# A nanobody against an Ltp-like helix-turn-helix domain

The target is a putative host cell surface-exposed lipoprotein with an Ltp-like HTH region, from Microlunatus sp. Gsoil 973, possibly just one domain of it.

Target sequence: MGGMSKKGLIDQLSSPYGEGFDRADAKFAVNHITVNWNHQAALSAESYLEMGGMSESALIDQLHSPYGEQFTLKQARYGAHYAYTHH

Starting nanobody: QVQLQESGGGLVQAGGSLRLSCAASGSISSFYRMGWYRQAPGKQRELVAHSFIGGLPVYADSVKGRFTISRDNAKNTVYLQMNSLKPEDTAVYYCNAERGGIAFPEGDYWGQGTQVTVSS

Predicted complex (target, then binder):
Amino acid sequence: MGGMSKKGLIDQLSSPYGEGFDRADAKFAVNHITVNWNHQAALSAESYLEMGGMSESALIDQLHSPYGEQFTLKQARYGAHYAYTHH
Amino acid sequence: QVQLQESGGGLVQAGGSLRLSCAASGSISSFYRMGWYRQAPGKQRELVAHSFIGGLPVYADSVKGRFTISRDNAKNTVYLQMNSLKPEDTAVYYCNAERGGIAFPEGDYWGQGTQVTVSS
């Protein structure tokens, strides 16, 4: 399936419709785990490409969007480029 | 243990509409990502739409403008409103939900599927 960004995981853990943790606690926990966030961005990018019709720049925007995947811009660029060159 | 149950499939004439529902059972709160996939006979399964906690939905190009995903987080339920249906939308539609494998390693949950058949 797709990946998950750091901010997306914090949001899930701290959302009242998710796990409901205090946001500071969620942020602390997520900042202290080892995750390859570039790889997570690549997984998400590959999922979007399976739906078709996205340019590399549109894919970067979706991965970076604060209302979408919420990857950092560096991670979004990495993931989109990887997906386009390894699809 | 989480179970997903799709409903709302059926036979419809081209140009018609259907509304699919996918409800999560069990004690799990809202999922990070819920979505719909479909698989037509002899074809690979394809992603139709995603819904994120607090985010905007994403759609496959083939369904943009015709399908709308929505989510009721309090009920752990996602809906797919399918308008202007075409024969090529004929498929088994599967619900998928993910709690994020990073924090919750049990992975994805899948429904059993609901058949949508669009006649010309």

The starting design, a 120-residue VHH, has no reliable placement on the target. Every structure here is computed, and each edit's effect is inferred from the predicted interface rather than measured. Numbering is sequential along each chain. Edits are always to the binder, and each variant is built on the incumbent, the best design so far.

## The binding loops

The first variant tries Y32->V and R33->D in CDR1; predicted binding drops. It shrinks an aromatic side chain and reverses a charge, but neither design docks convincingly, so contacts cannot explain the drop.

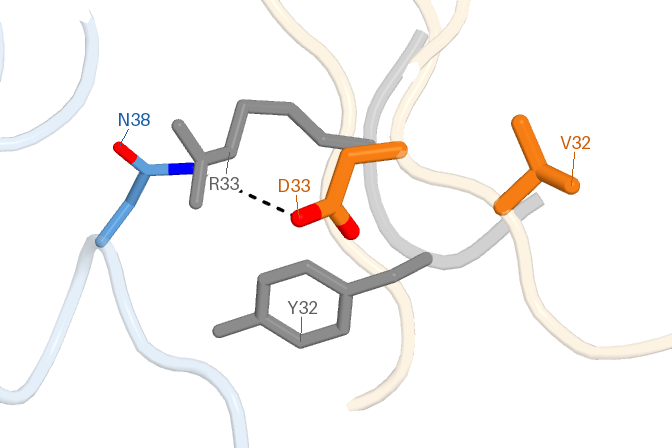
Y32->V and R33->D near target N38, with the old binder laid onto the new pose, old side chains gray, new ones orange and target residues blue. Only one of the repeated predictions is pictured each time, with dashes for its possible hydrogen bonds; the text goes by what most predictions agree on, which may be fewer bonds.

My prediction is that F52->D with V58->R weakens binding. Two hydrophobic CDR2 residues become charged, and again there is no trustworthy pose to interpret. The starting design stays.

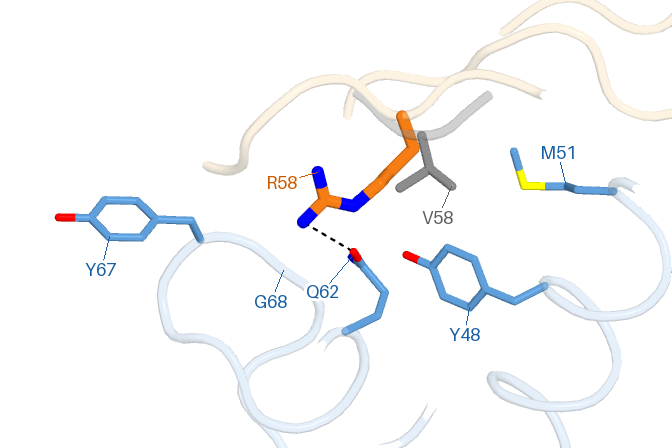
V58->R with target Y48, M51, Q62, Y67 and G68.

The V58->Y, E98->Y variant looks like an improvement in the model. A defined pose appears: binder Y58 in CDR2 rests against target Q62, while Y98 in CDR3 lies on target M1 and G2 and hydrogen-bonds to the G2 backbone. Tyrosine offers both a flat face and a hydroxyl, which plausibly suits these exposed patches, though the credit cannot be divided. Both edits enter the incumbent.

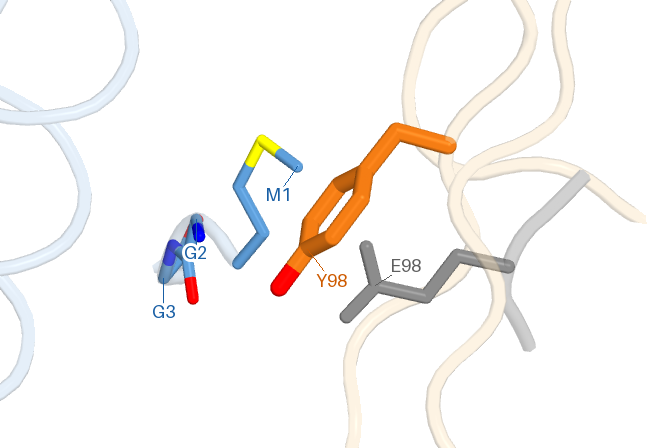
E98->Y with target M1, G2 and G3.

## CDR1 and CDR2

Next come S30->K and F52->M; binding falls, per the model, and the pose becomes uncertain. In the incumbent, binder S30 touches target G18 and hydrogen-bonds to E19, while binder F52 covers target G68 and E69. Glycine leaves its backbone open to a flat ring, a fit that flexible methionine may not reproduce.

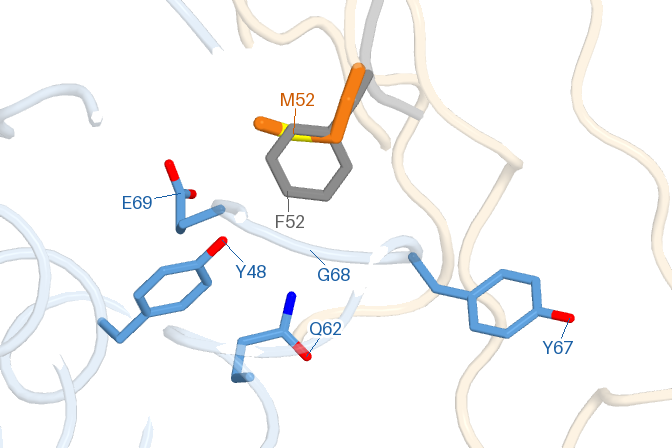
F52->M with target Y48, Q62, Y67, G68 and E69.

I expect F52->S with G55->W to weaken binding. Serine gives up the ring over target G68 and E69, and tryptophan adds bulk where binder G55 has no steady contact. No dependable pose remains, and either edit could be responsible.

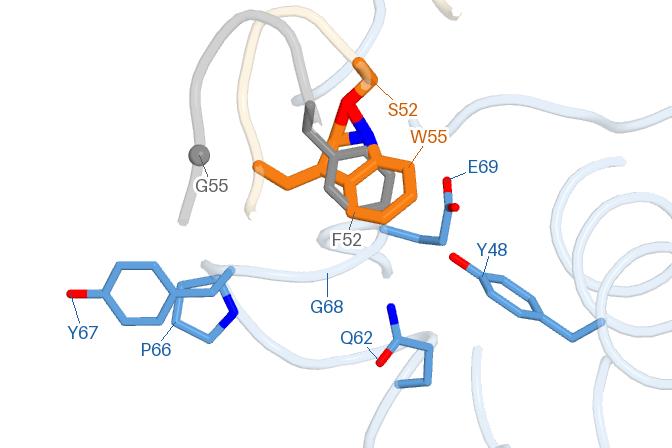
F52->S and G55->W with target Y48, Q62 and P66 through E69.

The S30->V, Y32->L variant is predicted to be a large step backward, with no settled pose. The incumbent's Y32 sits against target M4 and G8 and hydrogen-bonds to E69, including its backbone. Both replacements lack a hydroxyl, so the likely cost is CDR1's side-chain bonding to target E19 and E69.

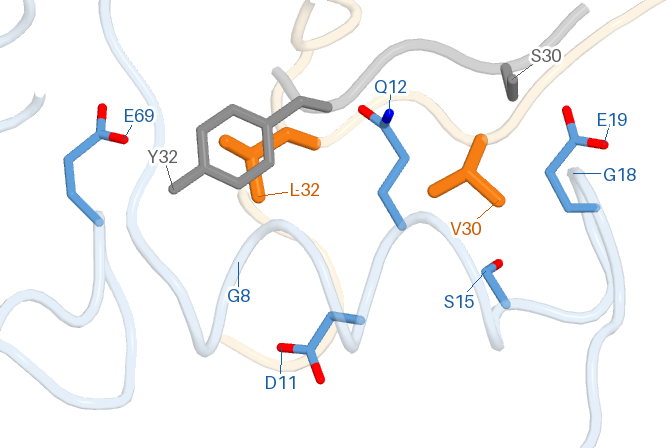
Y32->L and S30->V with target G8, D11, Q12, S15, G18, E19 and E69.

With Y32->W and Y58->K, modelled binding drops sharply and the placement is again unreliable. Tryptophan is aromatic but larger, and cannot present tyrosine's hydroxyl to target E69. Lysine removes the ring lying on target Q62. Aromatic character at binder position 32 is evidently not enough to rescue this pair.

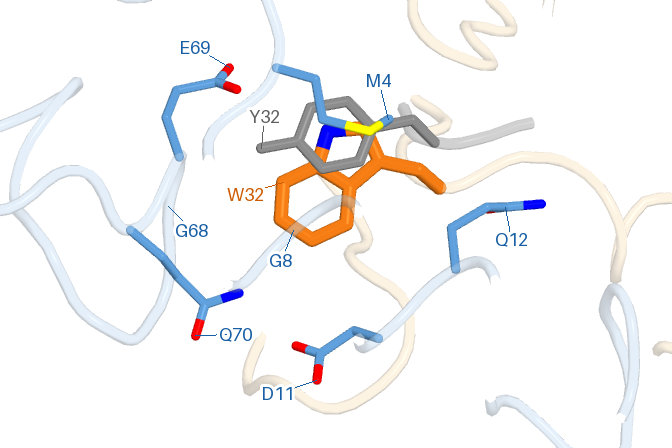
Y32->W with target M4, G8, D11, Q12, G68, E69 and Q70.

## Around the interface

My prediction for L56->S with Y98->H is weaker binding. Binder S56 still meets target Y67, as leucine does. The smaller H98 keeps target G2 but loses M1, and its backbone partner for hydrogen bonding moves from G2 to G3. Elsewhere, binder Y32 trades target E69 for Q70, Y58 leaves target Q62, and I102 leaves target M4. New contacts to target Y48 and M51 apparently do not compensate.

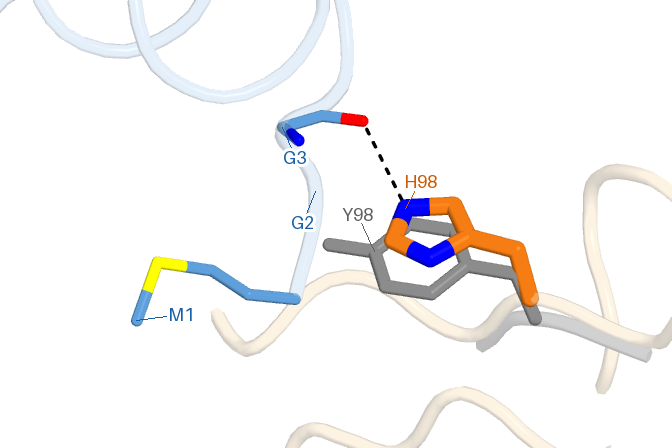
Y98->H with target M1, G2 and G3.

The R33->N, Y58->L variant looks much worse in the prediction, and its pose is unresolved. The incumbent's R33 forms a salt bridge with target E69, which neutral asparagine cannot do. Leucine also removes the ring against target Q62. Either loss, or both, could unseat the binder.

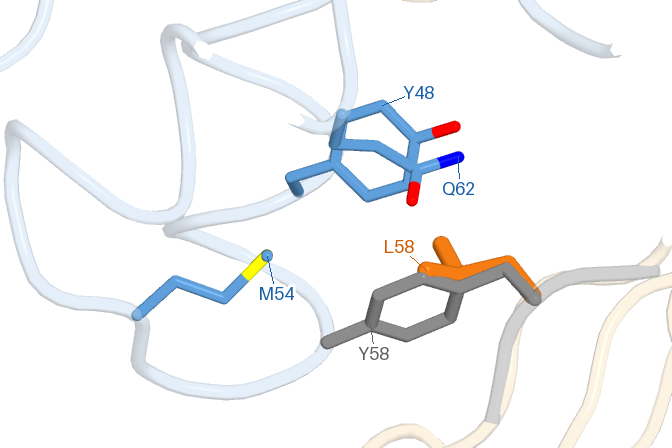
Y58->L with target Y48, M54 and Q62, the variant laid onto the earlier design's pose.

Next are I53->Q in CDR2 and G100->W in CDR3; predicted binding declines. Isoleucine fits against target Q12 and S15, whereas glutamine only grazes them and D11. Glycine just brushes target M4, while W100 reaches target M4, L9, V35 and Q40 and bonds through its backbone to Q12. But the pose shifts: binder I102 loses target M4, and hydrogen bonds from binder Y32 to target E69 and binder H50 to target Y48 disappear. The tryptophan may gain its contacts at its neighbours' expense.

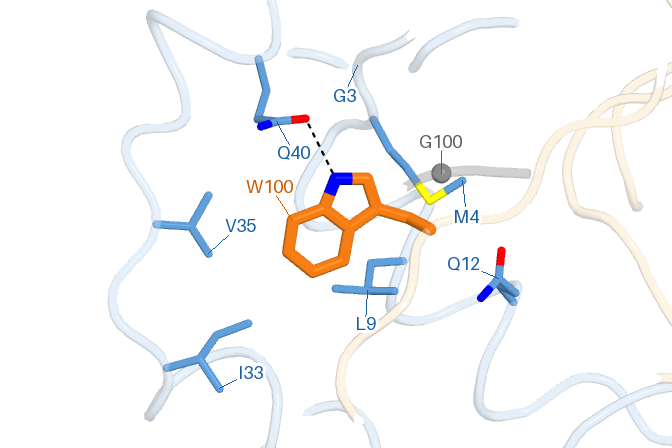
G100->W with target G3, M4, L9, Q12, I33, V35 and Q40.

I expect S29->K with G54->Y to leave binding about unchanged. Both original residues only skim the target. Binder K29 now lies along target Y17 and G18, and Y54 meets target G8, D11 and Q70 and hydrogen-bonds to the G68 backbone. These added contacts bring no clear benefit, for reasons they do not reveal, and the incumbent stays.

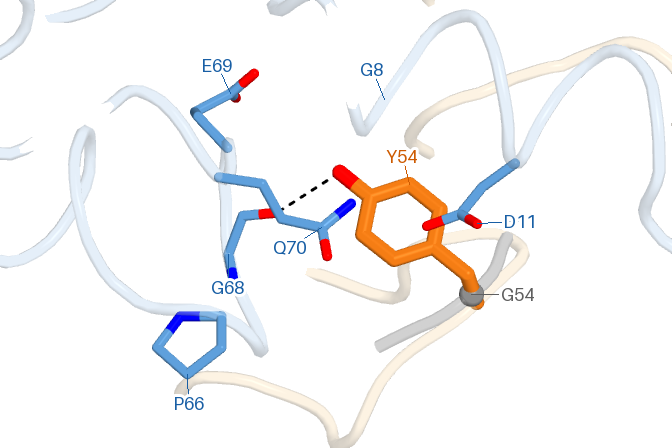
G54->Y with target G8, D11, P66, G68, E69 and Q70.

## CDR3 and CDR2

The I102->S, E106->K variant looks like a step backward in the model. The incumbent's I102 nestles among target M4, L9, V35, W37 and Q40, a mostly hydrophobic patch, and its E106 touches target M1. Neither replacement holds a steady contact, and binder F104 also leaves target L13. Serine is probably too small and polar for the patch, though the charge reversal may contribute.

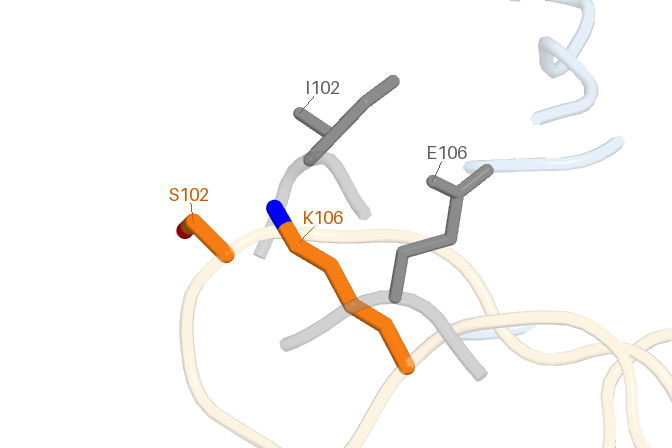
I102->S and E106->K, with the old binder laid onto the new pose and no target residue close enough to draw.

With F52->Y and G55->F, computed binding falls steeply and no firm pose survives. Position 52 gains only a hydroxyl on the ring that covers target G68 and E69. Position 55 again gains bulk where glycine makes no lasting contact and may be needed to shape the loop. Both large substitutions at 55 accompany an edit at 52, so the causes stay entangled.

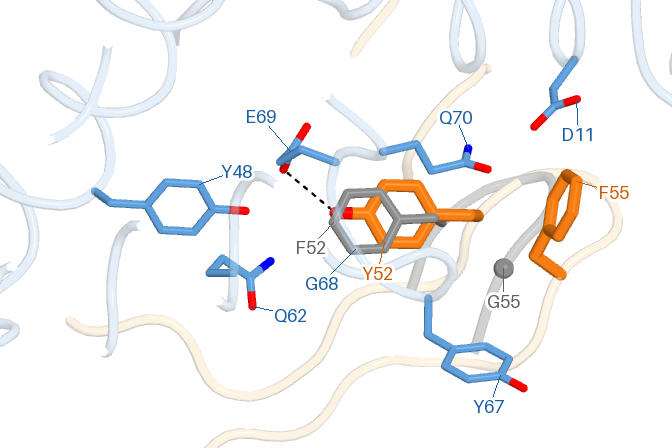
F52->Y and G55->F with target D11, Y48, Q62 and Y67 through Q70.

My prediction is that I102->F with A103->Y leaves binding much the same. Binder F102 occupies the same patch as isoleucine, suggesting room for either hydrophobe. Alanine only brushes target L9 and L13, whereas Y103 contacts target Q12 and hydrogen-bonds to E19. Binder F104 loses target L13 and E19, however, so gains and losses may cancel. Neither edit is kept.

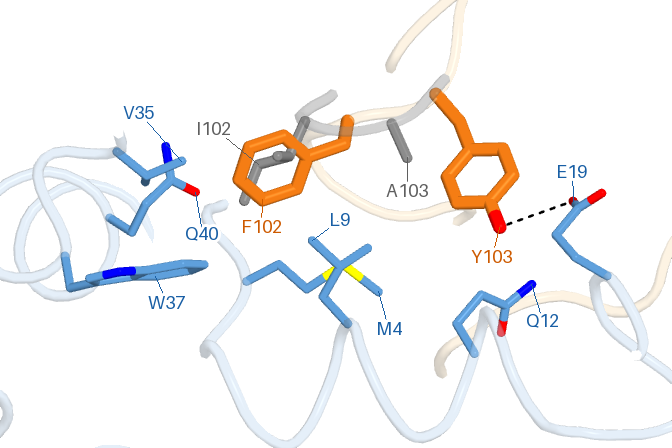
I102->F and A103->Y with target M4, L9, Q12, E19, V35, W37 and Q40.

The R99->P, G101->N variant looks like a large improvement in the prediction. Binder R99's salt bridge to target E19 gives way to a hydrogen bond from the P99 backbone to target Q12. N101 lightly touches target M4 and Q12, where glycine has no steady partner. Binder S30 gains a bond to the target Y17 backbone, Y32 gains target Q12 and P105 gains target M1, although Y32's bond to target E69 and F104's contacts with target L13 and E19 go.

The contacts alone hardly explain so large a gain. Adding proline and removing glycine both restrict a backbone, so CDR3 may be held in a better shape. Both edits join the incumbent.

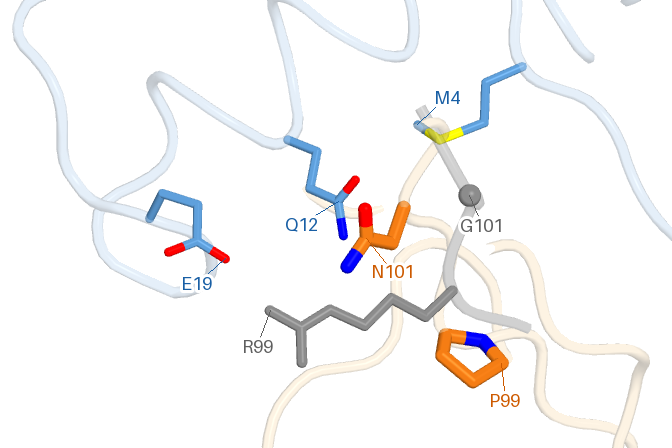
R99->P and G101->N with target M4, Q12 and E19.

Next come L56->N and A103->F; binding drops, per the model. Binder N56 keeps leucine's contact with target Y67. Alanine has no steady contact here, and F103 only grazes target I33, so the ring may add exposed hydrophobic surface for little return. Binder S30 also loses its bond to the target Y17 backbone.

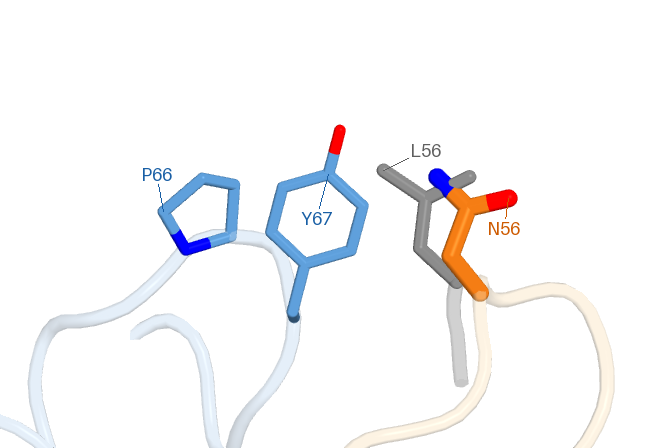
L56->N with target P66 and Y67.

I expect L56->N with P57->F to strengthen binding. Binder N56 still lies on target Y67, and now also hydrogen-bonds to the backbone of Y67 and G68. F57, like the proline, only brushes target Y67. Binder Y32 regains its bond to target E69, Y58 bonds to target D61, and framework R45 pairs backbone to backbone with target G53. The same asparagine lacks its hydrogen bonds in the previous variant, so replacing proline may let the loop settle closer. Both edits are kept.

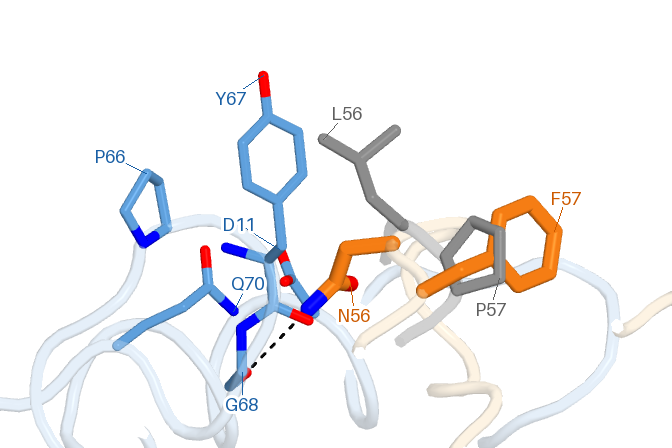
L56->N and P57->F with target D11, P66, Y67, G68 and Q70.

## The assembled interface

The best design overall carries L56->N, P57->F, V58->Y, E98->Y, R99->P and G101->N. It has a confidently modelled interface and far better predicted binding than the start.

Final sequence: QVQLQESGGGLVQAGGSLRLSCAASGSISSFYRMGWYRQAPGKQRELVAHSFIGGNFYYADSVKGRFTISRDNAKNTVYLQMNSLKPEDTAVYYCNAYPGNIAFPEGDYWGQGTQVTVSS

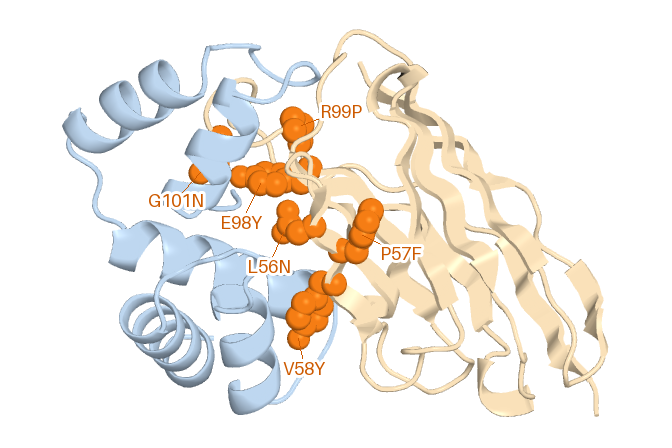
The final complex, with the target pale blue, the binder pale orange and side chains that differ from the start as orange spheres.

The predictions favor a binder that wraps the target's D61 to E69 stretch. Binder Y32 and R33 supply a hydroxyl and a positive charge for target E69, F52 lays a ring over target G68, N56 offers an amide to the loop's backbone, and Y58 spans target D61 to G68. Nearby, binder H50 bonds to target Y48, while framework Y37 and W110 pack around target M51.

Toward the target's N-terminus, they favor a small polar residue at binder position 30, isoleucine at 53 against target Q12, S15 and Y17, tyrosine at 98 on target G2, and a hydrophobe at 102 against target L9. P99 with N101, and N56 with F57, are supported as pairs.

Since every variant changes two positions, single-residue preferences remain inferences. The predictions argue against replacing binder Y32, R33, F52 or Y58, putting bulk at 55 or 100, or making 102 small and polar. Extra contacts alone do not reliably improve predicted binding to this target.